The target was lipoprotein LpqN from Corynebacterium, possibly a single domain of it, with the sequence: MNVIAYDKSISEAPLANATAQLEQCSAMTVEVAGITQNVTTEQRPFEADASDGYAMVQTTESGDGAPLQVYTTVAEKNGVIVTIGVSTADEASIQAVNDTLDMILERV

The starting binder was a nanobody, numbered here sequentially along its chain: QVQLVESGGGLVQAEGSLRLSCLVSGDVPYIVSLGWYRQAPGKQREFVARITSEGSTKYADSVRGRFTISKDNSKKTLYLQMGSLQPEDTAVYYCRLAGYGIYWGQGTQVTVSS

The two are predicted to dock like this:
């Protein structure tokens, strides 16, 4: 679980633009070092004590292994942006991320 | 796509009551919760109350026991019944929808006179 919190003034891009792009760009193919990777992004429900935010699962498939899944939440509150991610999409880990976000937002 | 329109704000005497309404319209693909926030002059916007799609409620400590959040799914309307109002409740009250993102209404002014 990775947690990053920073002052909003460091980033000028509003979170609403990121949410709109997630709705428009739910699947893509990328090449990394000549290897084709299929990346899909699924919006997830977002509920937190924040002025803005979103949650997503990104799934990357590039070969014969199990897909890589990353769950990410991003929240804005009181001029602070909090980002939490985990390299899994099982429901227990997602709930742990959401609970951690709630605890951080109580102190922001 | 989503539109939230608050109504019911105004001027009320201390110890009075007021009911806010929020009409949810447009293409709403998913709702996790609906809620109320408020912002007093010179202060940051703060949580007041929220109700989940399953009906679970949560309140800020400052309003617990005085305010009641409810919804009418058939009318797509969120309500905030405010009782025992005090001057410190004076603020712009905002309707908020949490779904795949966060959506805000325009706000309605509540002014509580002593």
């Amino acid at each position: 679980m990775n947690v990053i919190a920073y002052d909003k003034s460091i980033s000028e891009a509003p979170l609403a633009n990121a949410t709109a792009q997630l709705e428009q760009c739910s699947a893509m193919t990328v090449e990394v070092a000549g290897i084709t990777q299929n990346v899909t992004t699924e919006q997830r429900p977002f509920e937190a004590d924040a002025s803005d935010g979103y949650a997503m699962v990104q799934t990357t498939e590039s070969g014969d292994g199990a897909p890589l899944q990353v769950y990410t939440t991003v929240a804005e509150k009181n001029g602070v942006i909090v980002t939490i991610g985990v390299s899994t999409a099982d429901e227990a880990s997602i709930q742990a991320v959401n609970d951690t976000l709630d605890m951080i937002l109580e102190r922001v | 796509q989503v539109q939230l329109v608050e109504s019911g704000g105004g001027l009320v005497q201390a110890e009075g009551s007021l009911r806010l309404s929020c009409l949810v319209s447009g293409d709403v693909p998913y709702i996790v919760s609906l809620g109320w926030y408020r912002q007093a002059p010179g202060k940051q916007r703060e949580f007041v109350a929220r109700i989940t799609s399953e009906g679970s409620t949560k309140y800020a400590d400052s309003v617990r026991g005085r305010f009641t959040i409810s919804k009418d799914n058939s009318k797509k309307t969120l309500y905030l019944q405010m009782g025992s109002l005090q001057p410190e409740d004076t603020a712009v009250y905002y309707c908020r929808l949490a779904g795949y993102g966060i959506y805000w209404g325009q706000g309605t002014q509540v002014t509580v006179s002593s």

All structures described, and all gains and losses in binding, were computational estimates rather than measurements.

The first design, with valine in place of Tyr30, leucine in place of Arg96 and glutamine in place of Gly101, was predicted to bind far worse than its parent, the starting nanobody. No reliable binding arrangement emerged. In the parent, Tyr30 in CDR1 had rested on target Pro45, while Arg96 in CDR3 had formed a salt bridge to target Glu47 and hydrogen bonds to the backbone of Ala48 and Ala50. Leucine could supply none of those bonds, although the three changes could not be judged separately.

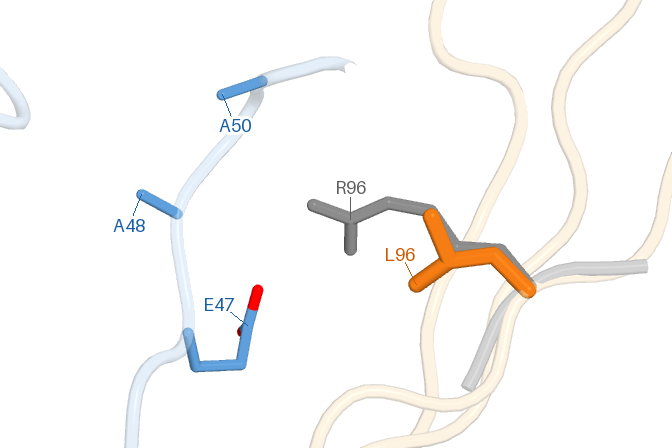
Leucine in place of Arg96, laid onto the parent's pose near target Glu47, Ala48 and Ala50, with the old side chain gray, the new one orange and target residues blue. The close-ups each come from a single predicted structure, whose polar contacts are dashed; some don't hold up in repeat predictions, and the text doesn't count them.

With glutamine in place of Ser33, the modelled complex weakened greatly and its geometry became uncertain. This CDR1 serine had lain against target Glu47, which also paired with binder Arg50 and Arg96. A longer side chain may have crowded that charged cluster.

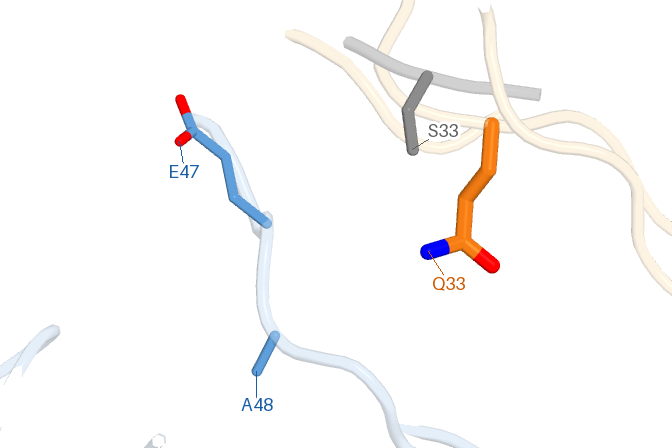
Glutamine in place of Ser33, with target Glu47 and Ala48.

Predicted affinity fell steeply with serines in place of Tyr30, Ala98 and Gly101, and no dependable complex was found. Tyr30 had covered target Pro45, Ala98 had sat against Glu47, and Gly101 had grazed Phe46 and Gly53. Lost nonpolar contact was a plausible cause, but no single serine could be blamed.

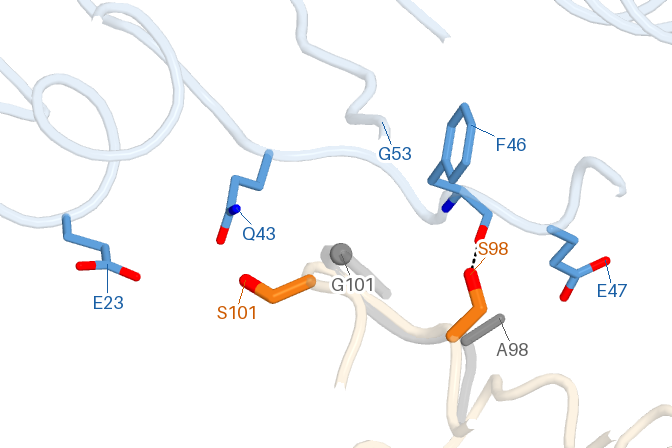
Serines in place of Ala98 and Gly101, with target Phe46, Glu47 and Gly53.

Given valine in place of Arg96, methionine in place of Gly99 and asparagine in place of Ile102, the design was expected to fall far short of the parent. Its placement on the target was unresolved. Besides removing the arginine's charge, these CDR3 changes enlarged a glycine whose backbone had bonded to that of target Phe46, and made a nonpolar contact with Phe46, Ser51 and Asp52 polar.

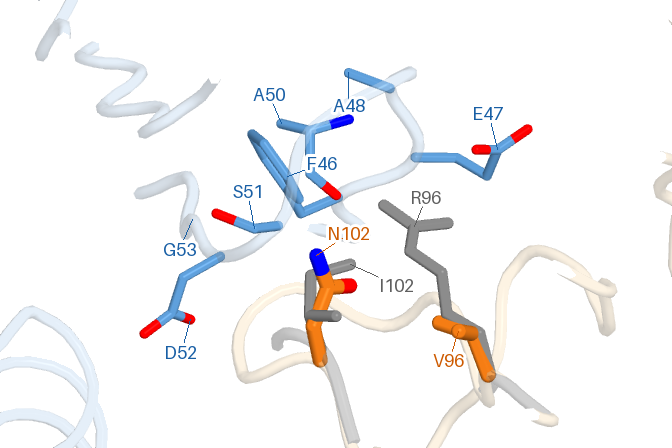
Asparagine in place of Ile102 and valine in place of Arg96, laid onto the parent's pose near target Phe46, Glu47 and Asp52.

Phenylalanine in place of Ser33, leucine in place of Arg96 and arginine in place of Gly99 gave a much poorer prediction than the parent, without a credible bound structure. Two small residues beside target Phe46 and Glu47 had become bulky, and the new arginine evidently did not make up for the combined disruption.

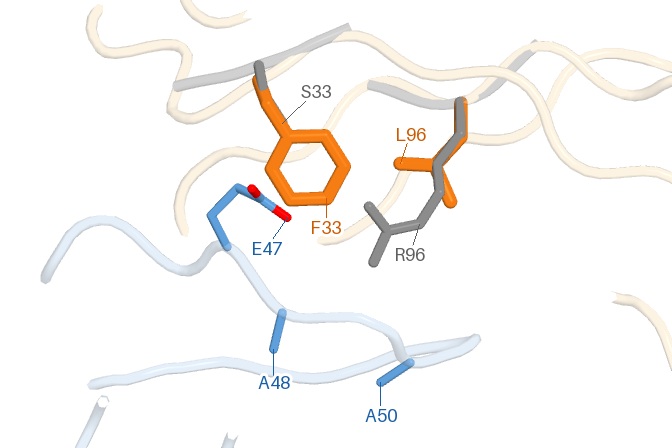
Phenylalanine in place of Ser33 and leucine in place of Arg96, laid onto the parent's pose near target Glu47, Ala48 and Ala50.

The variant with asparagine in place of Tyr100 was predicted to bind worse. This CDR3 tyrosine had lain across target Gln43, Arg44 and Pro45. With asparagine, the nanobody sat differently, and the residue only brushed target Leu22, Glu23 and Gln43, suggesting that the broad ring had helped to position the loop.

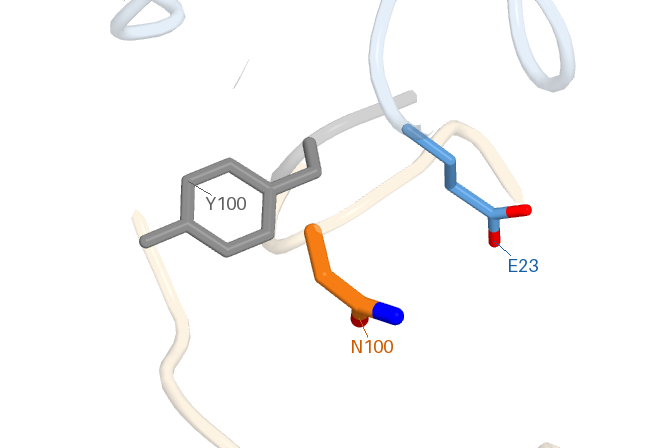
Asparagine in place of Tyr100 near target Glu23, with the parent laid onto the new pose.

Owing to valine in place of Gly99, histidine in place of Tyr100 and tryptophan in place of Gly101, the computed complex weakened sharply. No trustworthy pose remained. Losing both glycines may have restricted the CDR3 turn beside target Phe46, while histidine offered a smaller, more polar ring to Pro45.

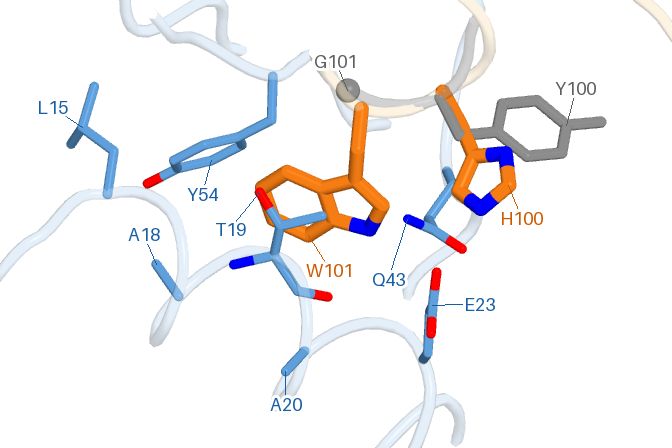
Histidine in place of Tyr100 and tryptophan in place of Gly101, laid onto the parent's pose near target Thr19, Gln43 and Tyr54.

Predicted affinity rose with isoleucine in place of Tyr103, and this design became the parent. Neither residue at this CDR3 position touched the target consistently, so the contacts did not explain the gain.

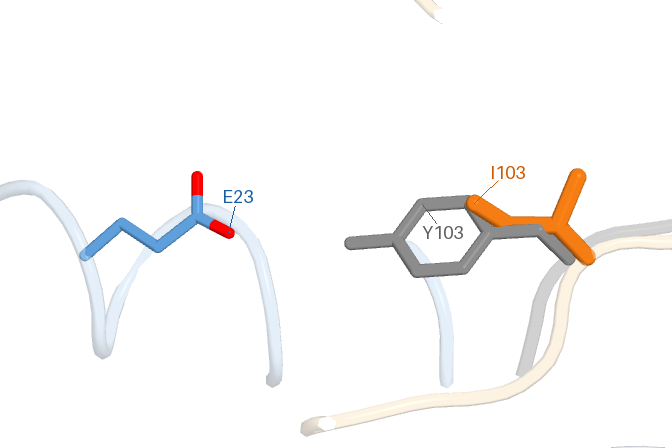
Isoleucine in place of Tyr103, with target Glu23.

Given asparagine in place of Ile102, now on its own, the design was expected to bind far more weakly than the parent. It had no well-defined position on the target. Isoleucine had nestled against target Phe46, Ser51 and Asp52, and a polar amide was probably a poor partner for the phenylalanine ring.

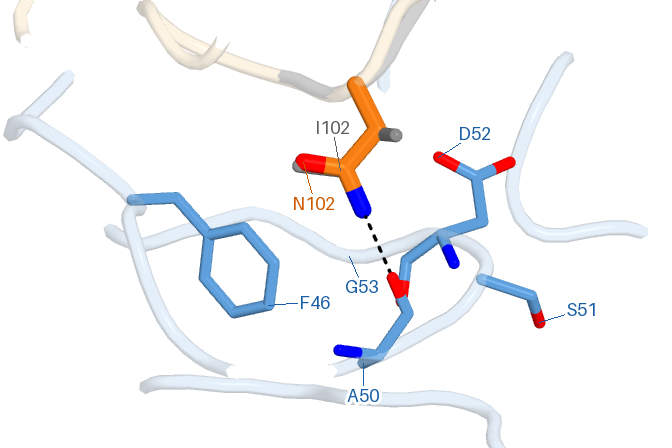
Asparagine in place of Ile102, with target Phe46, Ser51 and Asp52.

Compared with the parent, tryptophan in place of Tyr100 gave a less favorable prediction. The larger ring touched the same target residues, Gln43, Arg44 and Pro45. Extra bulk thus brought no new partners, although the contacts did not show why it was a disadvantage.

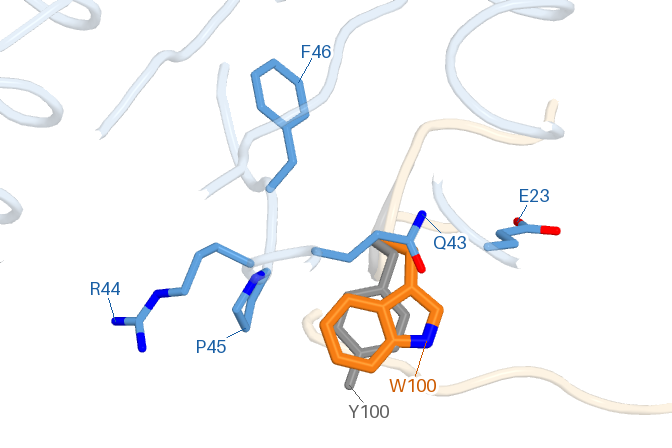
Tryptophan in place of Tyr100, with target Gln43, Arg44 and Pro45.

The variant carrying only leucine in place of Arg96 was predicted to bind far worse, and could not be placed with confidence. This isolated a change previously seen in combinations. The arginine's positive charge at target Glu47 and its hydrogen bonds to the backbone of Ala48 and Ala50 appeared to form an anchor that a hydrocarbon side chain could not replace.

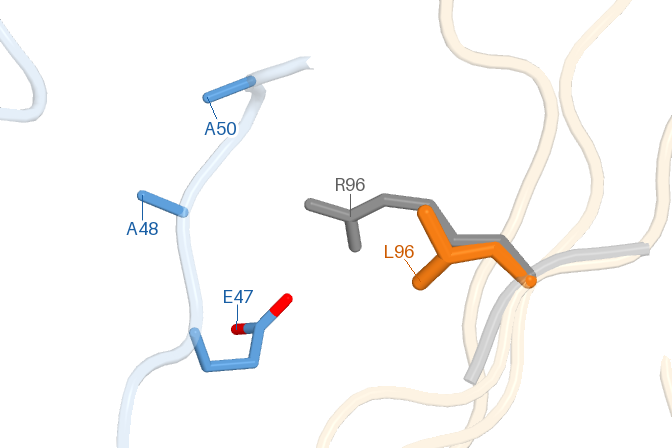
Leucine in place of Arg96, laid onto the parent's pose near target Glu47, Ala48 and Ala50.

Owing to arginine in place of Gly101, the modelled complex strengthened, and the change was carried forward. Glycine had scarcely reached target Gly53. Arginine formed a salt bridge with Asp52, donated hydrogen bonds to Thr19 and the Gly53 backbone, and lay against Tyr54. Its length and charge apparently let CDR3 use a partly acidic surface that had been largely out of reach.

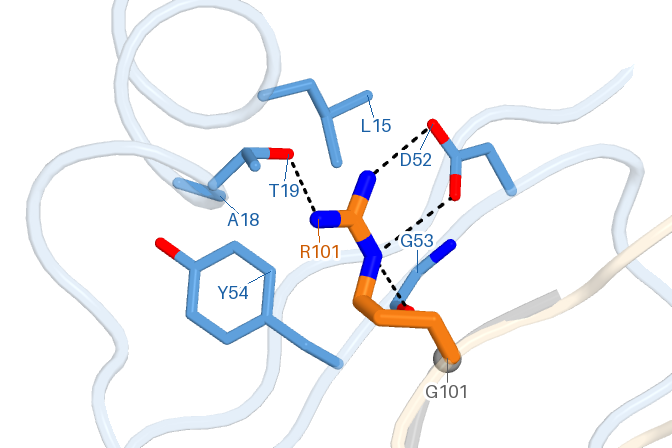
Arginine in place of Gly101, with target Thr19, Asp52, Gly53 and Tyr54.

Predicted affinity went up with isoleucine in place of Tyr30, phenylalanine in place of Tyr100 and leucine in place of Ile102, and all three entered the new parent. Ile30 still met target Pro45, and Phe100 still covered Gln43, Arg44 and Pro45, so neither contact required a tyrosine hydroxyl. Leu102 kept target Phe46 and Asp52 but exchanged Ser51 for Ala50, while binder Arg96 lost its bond to the Ala50 backbone. A better nonpolar fit may have outweighed that loss, but the credit could not be divided.

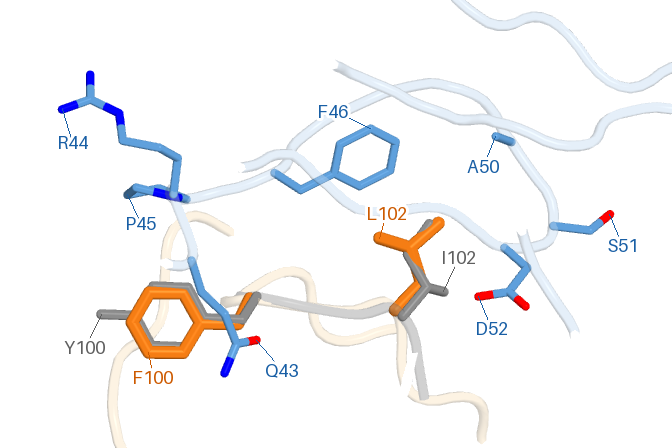
Phenylalanine in place of Tyr100 and leucine in place of Ile102, with target Gln43, Pro45, Phe46, Ala50 and Asp52.

Given serine in place of Phe100, the design was expected to fall short of the parent. Serine gained a hydrogen bond to target Gln43 but no longer reached Arg44 or Pro45. Binder Ile30 also left Pro45, and framework Arg45 lost a hydrogen bond to target Ser51. The ring seemed to have supported contacts beyond its own.

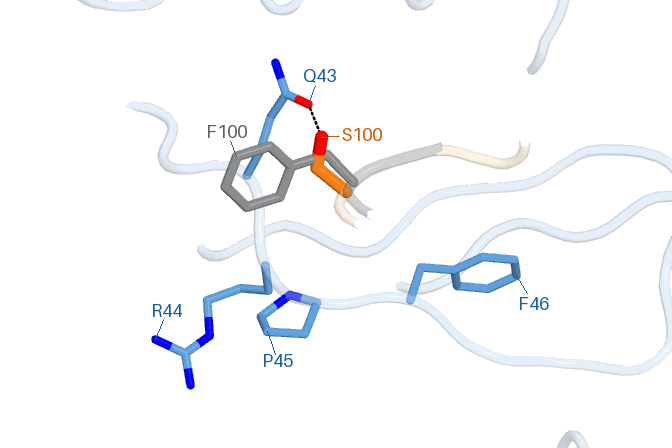
Serine in place of Phe100, with target Gln43, Arg44 and Pro45.

Tyrosine in place of Gly99 produced a much worse prediction than the parent. The backbone hydrogen bond to target Phe46 survived, but neighboring binder Ala98 lost contact with target Glu47. The ring added no contact of its own and may have distorted the loop.

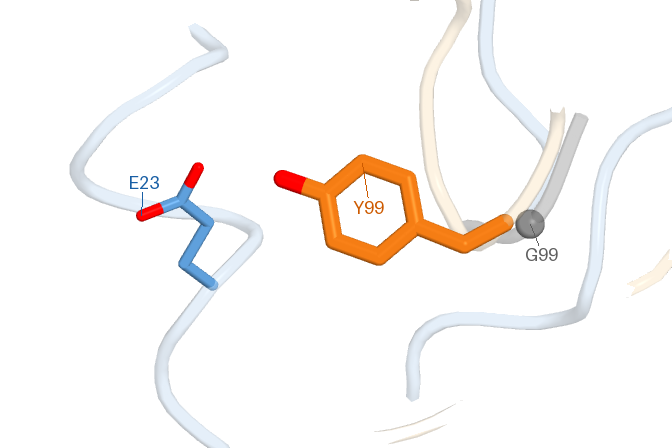
Tyrosine in place of Gly99, with target Glu23.

The variant with tyrosine in place of Arg101 was predicted to bind far worse, with no convincing bound arrangement. In this parent, arginine had engaged target Asp52, the Gly53 backbone and Tyr54. Tyrosine could not form the salt bridge, and its rigid ring may have fitted poorly where a flexible chain had passed.

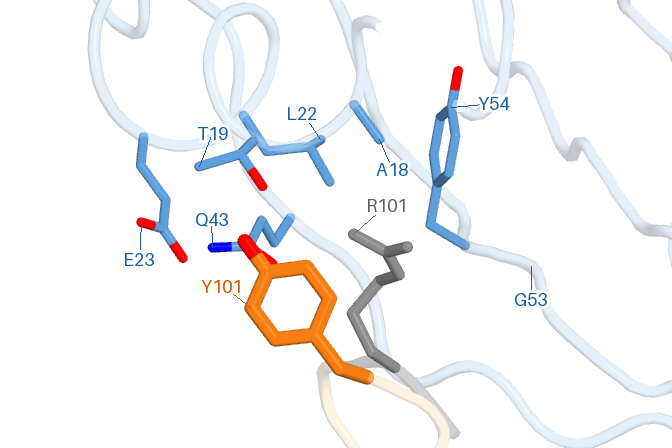
Tyrosine in place of Arg101, laid onto the parent's pose near target Thr19, Gly53 and Tyr54.

With methionine in place of Leu102, the computed complex weakened. Methionine retained target Phe46, Ala50 and Asp52 and also reached Ala48 and Ser51. Wider contact was therefore no guarantee of improvement; a branched, less flexible side chain perhaps suited the site better.

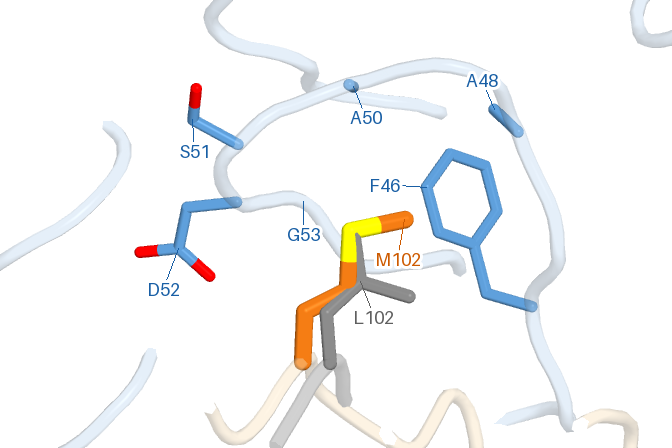
Methionine in place of Leu102, with target Phe46, Ala48, Ala50, Ser51 and Asp52.

Predicted affinity dropped greatly with tyrosine in place of Phe100, glycine in place of Arg101 and isoleucine in place of Leu102, all returns to starting residues. Tyr100 kept the ring's contacts, Ile102 shifted from target Ala50 to Ser51, and Arg96 regained its bond to Ala50. However, the links from position 101 to target Asp52 and Tyr54 vanished, as did the bonds to the Gly53 backbone and from binder Arg45 to Ser51. Removing Arg101 probably contributed, given its earlier benefit alone.

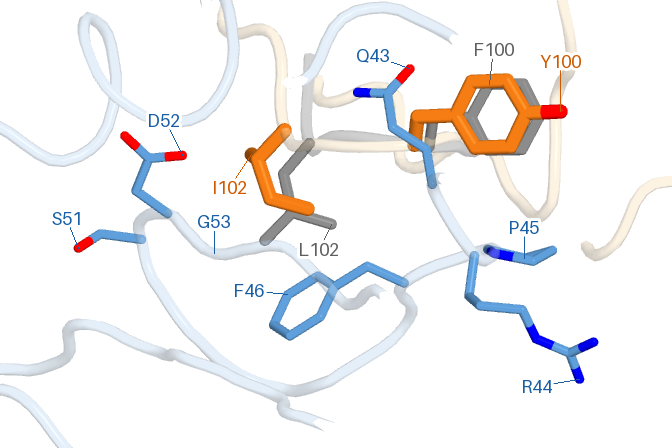
Tyrosine in place of Phe100 and isoleucine in place of Leu102, with target Gln43, Pro45, Phe46, Ser51 and Asp52.

Given glutamine in place of Phe100, the design was expected to bind less well than the parent. Glutamine touched only target Gln43, and binder Ile30 again lost Pro45. As with serine, a polar side chain seemed unable to substitute for the flat ring.

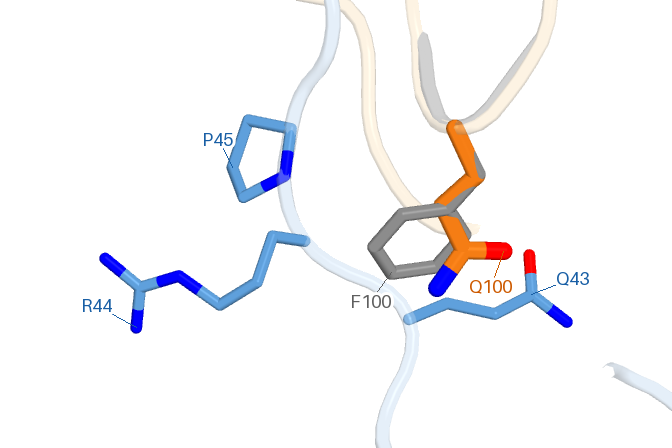
Glutamine in place of Phe100, with target Gln43, Arg44 and Pro45.

The best design overall carried Ile30, Phe100, Arg101, Leu102 and Ile103. It had a confidently modelled interface and was predicted to bind far better than the starting nanobody. Its sequence was: QVQLVESGGGLVQAEGSLRLSCLVSGDVPIIVSLGWYRQAPGKQREFVARITSEGSTKYADSVRGRFTISKDNSKKTLYLQMGSLQPEDTAVYYCRLAGFRLIWGQGTQVTVSS

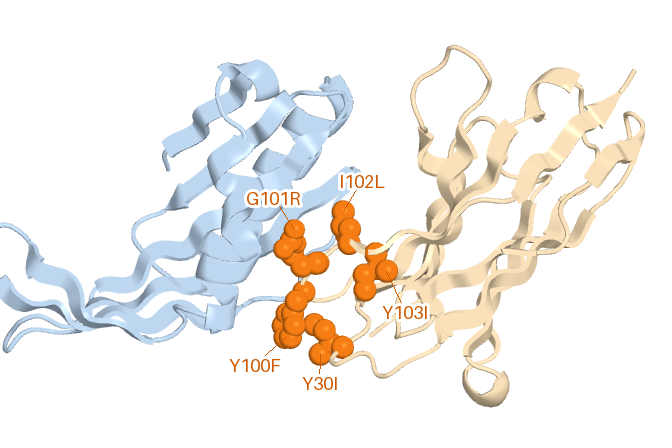
The whole final complex, with the target pale blue, the binder pale orange and side chains that differ from the start as orange spheres.

The predictions favored a binder that followed the target from Gln43 to Tyr54 and met its acidic residues with arginines: Arg96, alongside Arg50, at target Glu47, and Arg101 at target Asp52. They favored a six-membered aromatic ring at binder position 100 over target Gln43 to Pro45, and a branched nonpolar residue at 102 against target Phe46. Isoleucine served at 30 beside target Pro45 and was preferred to tyrosine at 103 for reasons the contacts left unclear. Small residues were retained at 33, 98 and 99. Framework Tyr37, Gln44, Arg45 and Trp104 added hydrogen bonds to target Asp49, Asn78 and Ser51, although they were never varied. The predictions argued against losing Arg96 or Arg101, adding bulk at 33 or 99, placing tryptophan or a nonaromatic polar residue at 100, and using asparagine or methionine at 102.